The target was an S-protein homolog from Lamiales.

Target sequence: MKTLTQNLLLTIALLLTMLITSDANGTLQLADKETVVVKNDIPGENITIHCYSSEDDLGMHTLSYAASFTWNFHMNIGWSTKFYCDLITKHGSGNYGVFDKRLEEQCDDYCLWLI

Starting binder sequence: QFIEPRKASEEELKDLRYVEKMKEMLEIFMEILEKAIEEEEDEEEKEMLRKVLELMEEKFEKYKDSTDKEELRRAFQELVDEMLEIAN

A model of the two together, with the target as the first chain:
Amino acid sequence: MKTLTQNLLLTIALLLTMLITSDANGTLQLADKETVVVKNDIPGENITIHCYSSEDDLGMHTLSYAASFTWNFHMNIGWSTKFYCDLITKHGSGNYGVFDKRLEEQCDDYCLWLI
Amino acid sequence: QFIEPRKASEEELKDLRYVEKMKEMLEIFMEILEKAIEEEEDEEEKEMLRKVLELMEEKFEKYKDSTDKEELRRAFQELVDEMLEIAN
């Protein structure tokens, strides 16, 4: 016979297995948290990024292939929060808007950029 | 050649949400185990719970910054397999 502890662990293992086999998460978003991910998708090359908003400077980051830089924030009242990234690659450099109200409406709380 | 950022596809966004949900659920289970450890009086049962919590903490720390769906699926399957060995 199994103890209550064994039953708890077996139940959690079952729930984890169901989560692993699920192809879709629920879309439960209880907070107005926004996430932006910038990922280096250039094989064999490092990139340097510098992301910021009017309120925050997220610093310089060097990303190897497939590495990413992720940050979270809450939208300002009036929906004015914007983020930009300076990108430096072997092939060029530039400045790109990576988050604003228009983009939030399209990416639904998770904005992933592939470089 | 100039490289321009591109926005993630709907499929990529779906995978990111799935990955984040997996991490959230693992945190919830760790909290459940912490509470169960506090309430359990039998030392053998407590040790069983502690071993599982340590496994969960190890996986969480190793993969908390991962956005790779298949990597996390493998990690969680390993966790399940190890949990079943402990609970047996």
């Amino acid at each position: 016979m199994k103890t209550l502890t064994q039953n708890l662990l077996l139940t959690i293992a079952l729930l984890l297995t169901m989560l692993i086999t699920s192809d879709a998460n629920g879309t439960l978003q209880l907070a107005d948290k926004e996430t932006v991910v910038v990922k280096n998708d250039i094989p064999g090359e490092n990139i340097t990024i510098h992301c910021y908003s009017s309120e925050d400077d997220l610093g310089m980051h060097t990303l190897s292939y497939a590495a990413s830089f992720t940050w979270n924030f809450h939208m300002n009242i009036g929906w004015s929060t914007k983020f930009y990234c300076d990108l430096i690659t072997k092939h060029g450099s530039g400045n790109y808007g990576v988050f604003d109200k228009r983009l939030e409406e399209q990416c639904d709380d998770y904005c992933l950029w592939l470089i | 050649q100039f490289i321009e950022p591109r926005k993630a596809s709907e499929e990529e966004l779906k995978d990111l949400r799935y990955v984040e949900k997996m991490k959230e659920m693992l945190e919830i289970f760790m909290e459940i185990l912490e509470k169960a450890i506090e309430e359990e009086e039998d030392e053998e049962e407590k040790e069983m719970l502690r071993k599982v919590l340590e496994l969960m903490e190890e996986k969480f720390e190793k993969y908390k910054d991962s956005t790779d769906k298949e990597e996390l699926r493998r990690a969680f399957q390993e966790l399940v397999d190890e949990m079943l060995e402990i609970a047996n």

All structures and effects on binding described here were computed, and none was measured in an experiment.

## L13R

The first mutation, L13R, replaced a leucine in the binder's first helix that rested against target Y110. The variant came out ahead in the prediction and became the working design. Arginine kept that contact, reached target C107 and L112, and hydrogen-bonded to the backbone of Y110. The gain probably came from a longer side chain covering more of this patch.

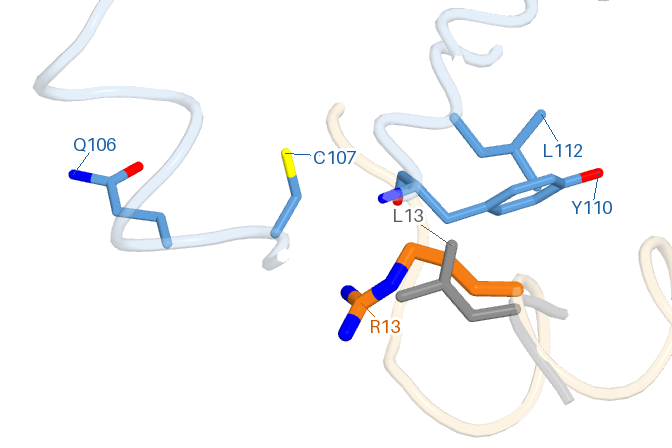
L13R, with the old side chain in gray, the new one in orange, and target Q106, C107, Y110 and L112 in blue. The close-ups each come from a single predicted structure, whose polar contacts are dashed; the text counts only contacts that most of the models share.

## R17A

One helical turn along, R17A removed an arginine that formed a salt bridge with target D109 and lay against Y110. Predicted binding was reduced, so R17 stayed. Alanine made no steady contact, and binder I3, A8 and R13 also lost some packing. A methyl group presumably could replace neither the charge pairing nor the reach of arginine.

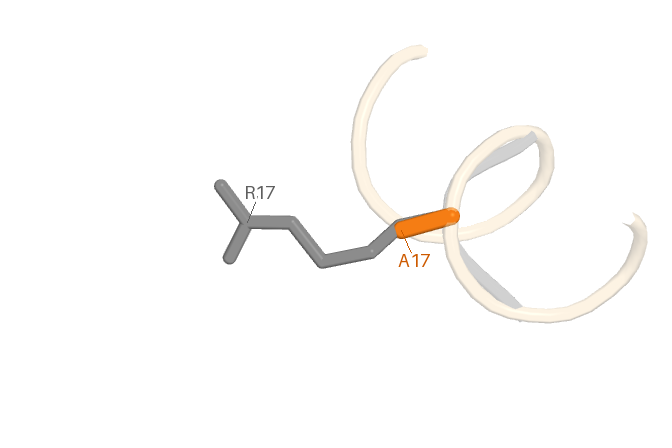
R17A, with the previous binder superimposed on the new pose.

## F2M

In the binder's N-terminal loop, F2M changed a phenylalanine that only grazed target H91 and G92. The prediction was essentially unchanged, and F2 was retained. Methionine merely brushed H91, while neighboring binder I3 traded target H91 for L87, S93 and Y96 with no net benefit.

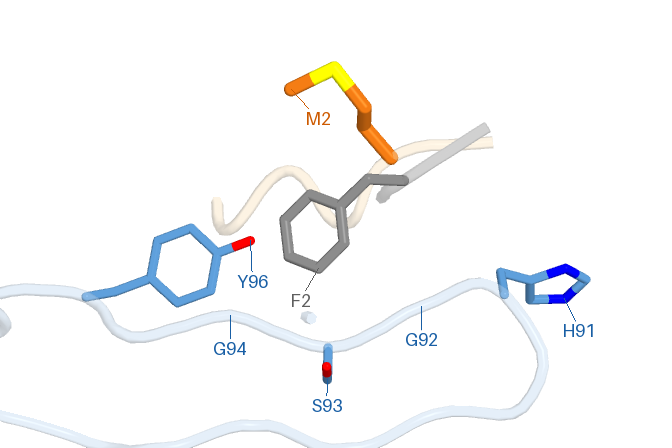
F2M beside target H91, G92, S93 and Y96.

## K7L

Binder K7, further along that loop, hydrogen-bonded to target Q106 and touched W113 before the mutation K7L. Predicted binding was greatly improved, and K7L joined the working design. Leucine settled against target C107, C111 and W113. These nonpolar side chains likely suited a branched hydrocarbon better than lysine, whose charge is costly to shield from water.

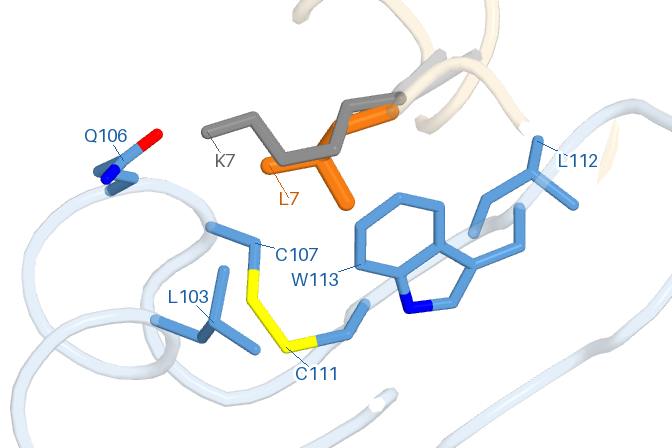
K7L among target Q106, C107, C111 and W113.

## Y18H

Y18H altered a first-helix tyrosine that hydrogen-bonded to the backbone of target I20. The variant finished level in the prediction and was set aside. Histidine bonded to the backbone of target L19 instead, so one polar ring apparently stood in for the other.

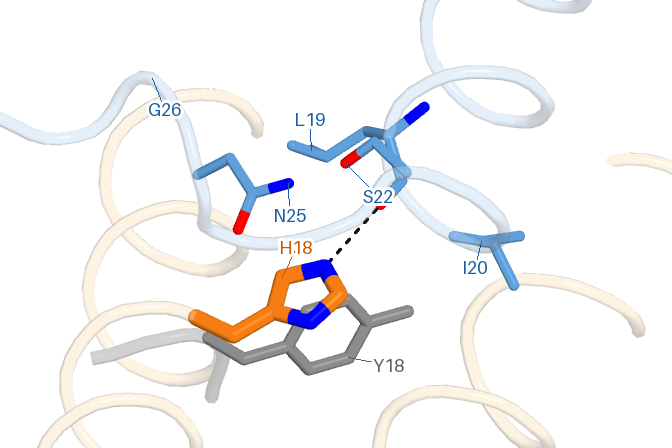
Y18H near target L19, I20 and S22.

## R13Y

R13Y revisited the binder arginine that contacted target C107, Y110 and L112 and bonded to the Y110 backbone. Predicted binding hardly moved, and R13 remained. Tyrosine covered the same residues without the hydrogen bond, suggesting that coverage mattered more here than charge. Other shifts clouded that reading: binder K21 and E24 gained salt bridges to target D109 and K33, while binder M22 and T67 lost contact with target L19 and K39, respectively.

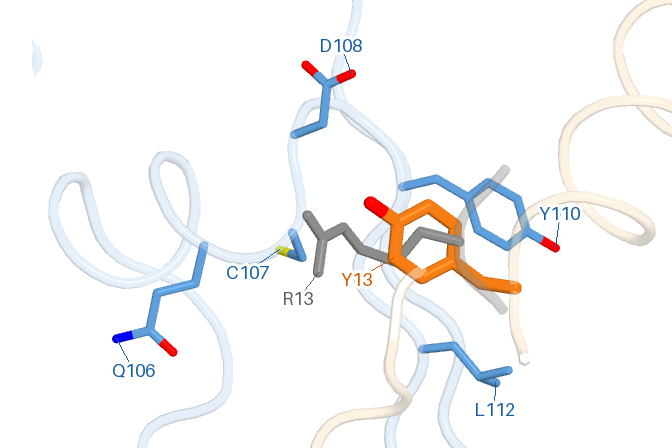
R13Y alongside target C107, Y110 and L112.

## N88E

At the binder's C-terminus, N88E replaced an asparagine that skimmed target K2 and L10. It made no appreciable difference to the prediction and was not kept. Glutamate had only a glancing contact with target Q6, probably too peripheral for its charge to matter.

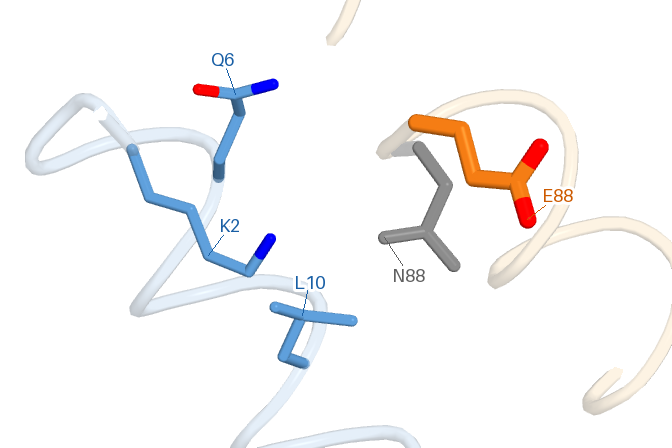
N88E with target K2, Q6 and L10.

## I3Y

The mutation I3Y enlarged a loop residue that touched target L87, T89, G92, S93 and Y96, and whose backbone hydrogen-bonded to Y96. Predicted binding was about the same, leaving I3 in place. Tyrosine lay against target I42 and H91 instead, while binder E4 picked up contact with Y96. The loop seemed able to settle in comparably favorable ways.

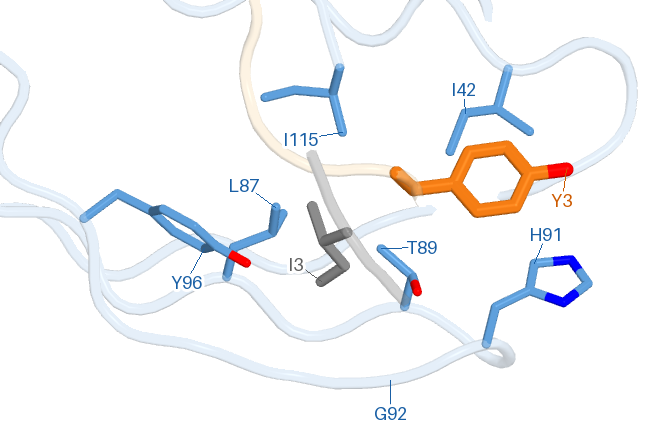
I3Y amid target I42, L87, H91 and Y96.

## E45K

E45K reversed the charge of a second-helix glutamate that lay against target T3 and T5 and hydrogen-bonded to them. The variant came out neither ahead nor behind in the prediction and was dropped. Lysine kept the packing without the bonds, and binder L33 gained contact with target I12. Those bonds may have been worth little, as is common where water competes for them.

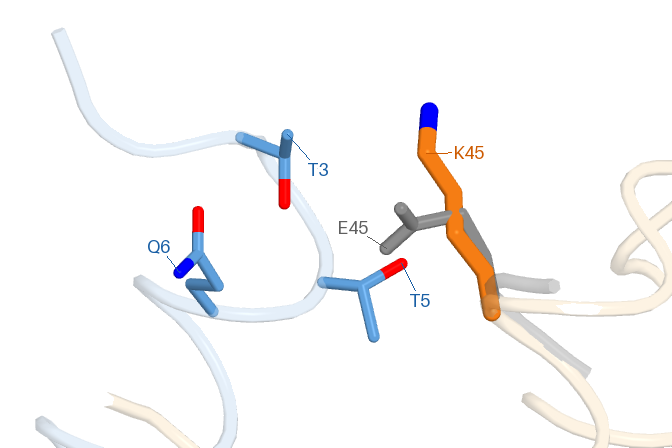
E45K next to target T3, T5 and Q6.

## L16Y

In the binder's first helix, L16Y replaced a leucine that leaned on target L112. Predicted binding improved, and the mutation was carried forward with K7L and L13R. Tyrosine held on to L112, extended to target V37 and K39, and hydrogen-bonded to S68, although binder T67 lost its hydrogen bond to K39. The ring probably helped by spanning more of these target strands while offering its hydroxyl to a polar partner.

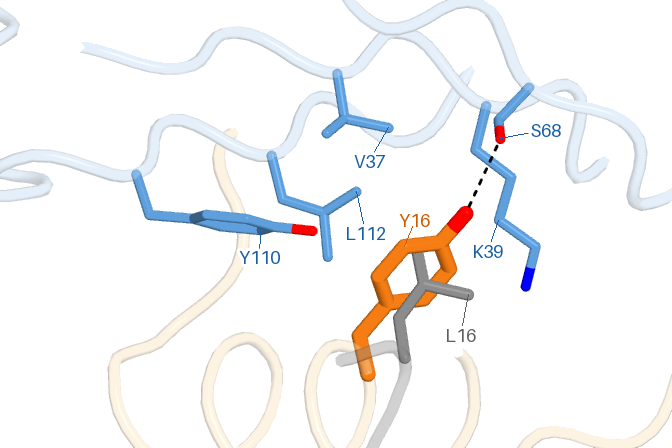
L16Y with target V37, K39, S68 and L112.

## V80A

V80A trimmed a third-helix valine that sat against target L16. With predicted binding effectively unchanged, the working design kept valine. Alanine still reached target L16, which may explain the tolerance. Binder Q77 also gained contact with target I20, while binder L7 lost touch with target Q106.

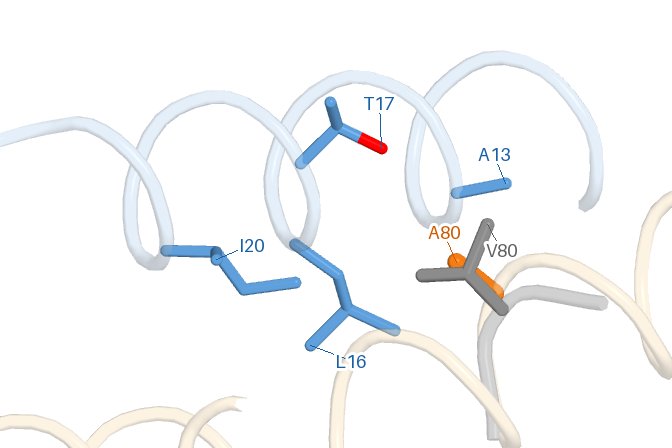
V80A facing target A13, L16, T17 and I20.

## E45D

E45D shortened the binder glutamate, which at this stage touched target T3 and T5 and hydrogen-bonded to T3. The prediction put the variant on a par with the working design, and E45 stayed. Aspartate retained only the packing against T5. Together with E45K, this suggested that neither charge nor hydrogen bonding was critical here.

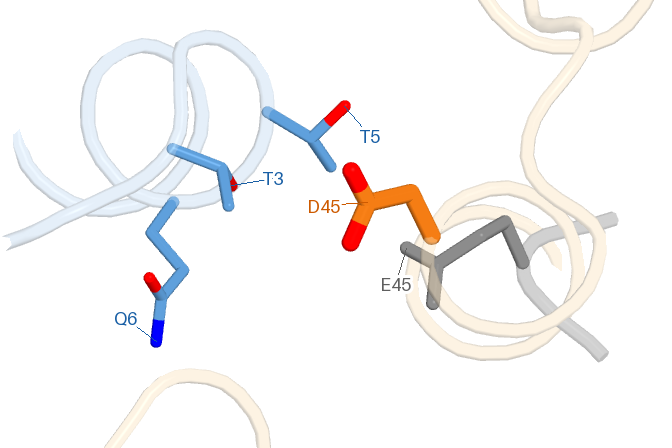
E45D beside target T3, T5 and Q6.

## P5F

P5F exchanged a proline in the N-terminal loop that nestled against target Y96, W113 and I115. This variant came out behind in the prediction and was discarded. Phenylalanine kept those partners and added target V38 and V98, and binder R6, Y16 and R17 gained interactions too. However, binder I3 lost its packing with target S93 and Y96 and its backbone bond to Y96. Since I3Y had shed these without penalty, the contacts alone did not explain the result. Proline's rigidity may have helped shape the loop.

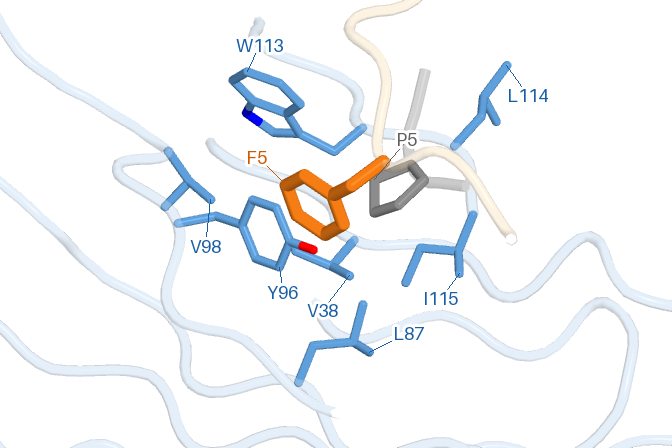
P5F among target V38, Y96, V98, W113 and I115.

## F29Y

F29Y added a hydroxyl to a first-helix ring lying against target I12, L15 and L16. Predicted binding held steady, and the mutation was not adopted. Tyrosine met the same residues, so the shared ring likely did the work on this nonpolar helix. Elsewhere, binder L33 gained contact with target L9, and binder I3 parted from target G92.

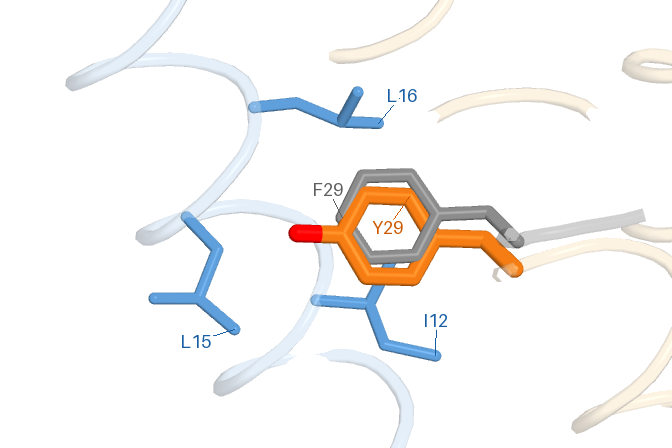
F29Y against target I12, L15 and L16.

## I3K

I3K put a charge where binder I3 contacted target T89, G92, S93 and Y96 and made its backbone bond to Y96. The computed outcome was much the same, so isoleucine remained. Lysine found no stable partner and binder L7 lost target Q106, but binder F2 moved onto target G92, S93 and Y96. As with I3Y, a neighbor appeared to compensate.

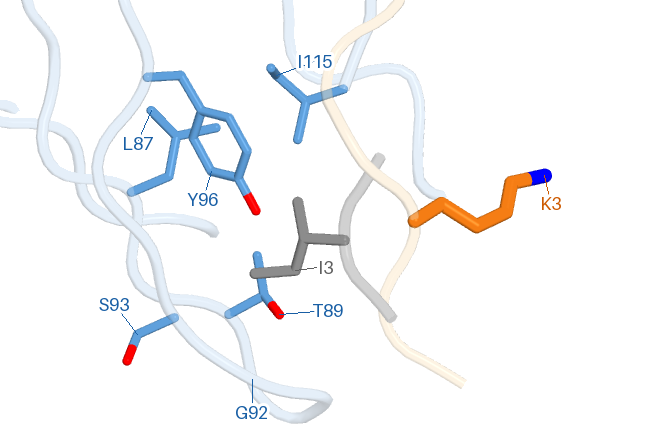
I3K near target T89, G92, S93 and Y96.

## F76L

In the third helix, F76L shrank a side chain that bridged target L16 and I20. The variant roughly matched the working design in the prediction and was left out. Leucine touched only I20, and binder L79 and L7 lost contact with target L16 and Q106, respectively. The contacts did not reveal why these losses were tolerated.

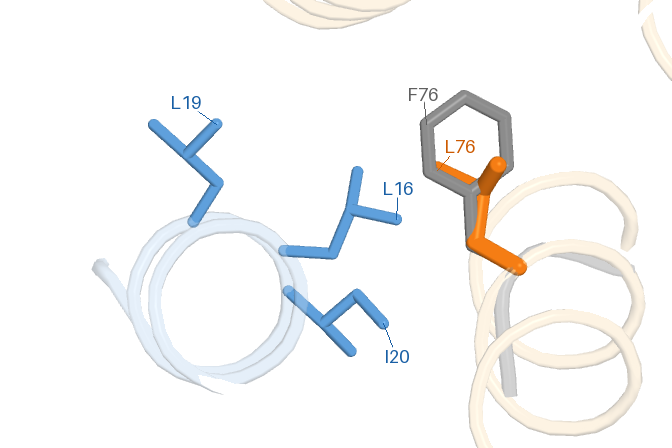
F76L with target L16, L19 and I20.

## Q1N

Q1N shortened the binder's first residue, which scarcely reached target H91. No real change in predicted binding followed, and Q1 was kept. Asparagine had no lasting contact, as might be expected of a loose chain end. Binder R17 gained contact with target G26, while binder L7 lost target Q106.

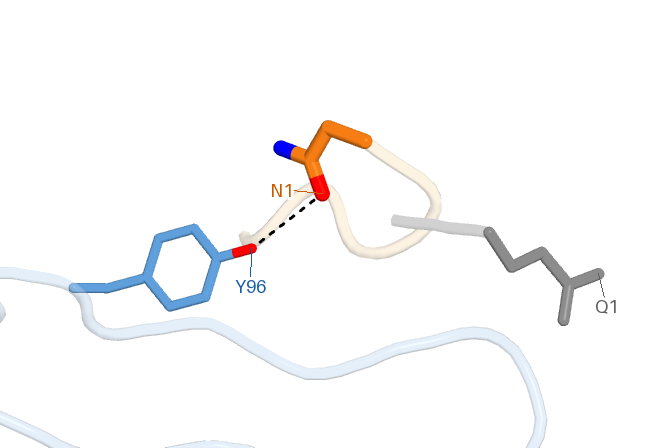
Q1N and target Y96, with the previous binder overlaid on the new pose.

## The resulting design

The best design overall was K7L/L13R/L16Y. It came out far ahead of the starting binder in the prediction, with a confidently modelled interface.

Final binder sequence: QFIEPRLASEEERKDYRYVEKMKEMLEIFMEILEKAIEEEEDEEEKEMLRKVLELMEEKFEKYKDSTDKEELRRAFQELVDEMLEIAN

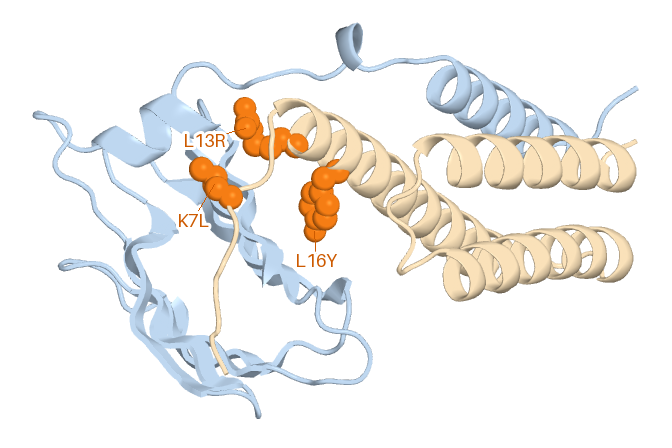
The final complex, with the target in pale blue, the binder in pale orange and the K7L/L13R/L16Y side chains as orange spheres.

## What the predictions favored

The gains clustered around target residues C107 to W113 and the adjoining strands. The predictions favored nonpolar leucine at binder position 7, against target C107, C111 and W113, and a long side chain, arginine or tyrosine, at position 13. They preferred tyrosine at position 16, reaching target V37, K39 and S68, and arginine at 17, paired with target D109. Proline suited position 5, just before the backbone hydrogen bonds from binder R6 and A8 to target L114 and L112.

The target's N-terminal helix, from L9 to I20, was met by largely nonpolar binder residues, including F29, M48, L49, F76, V80 and M83. Modest substitutions at 29, 76 and 80 were neutral, and the others went untested. Changes at binder positions 1 to 3, 18, 45 and 88 likewise offered no computed gain. The choices to avoid, by these predictions, were lysine at 7, leucine at 13 or 16, a bulky phenylalanine at 5, and cutting R17 back to alanine.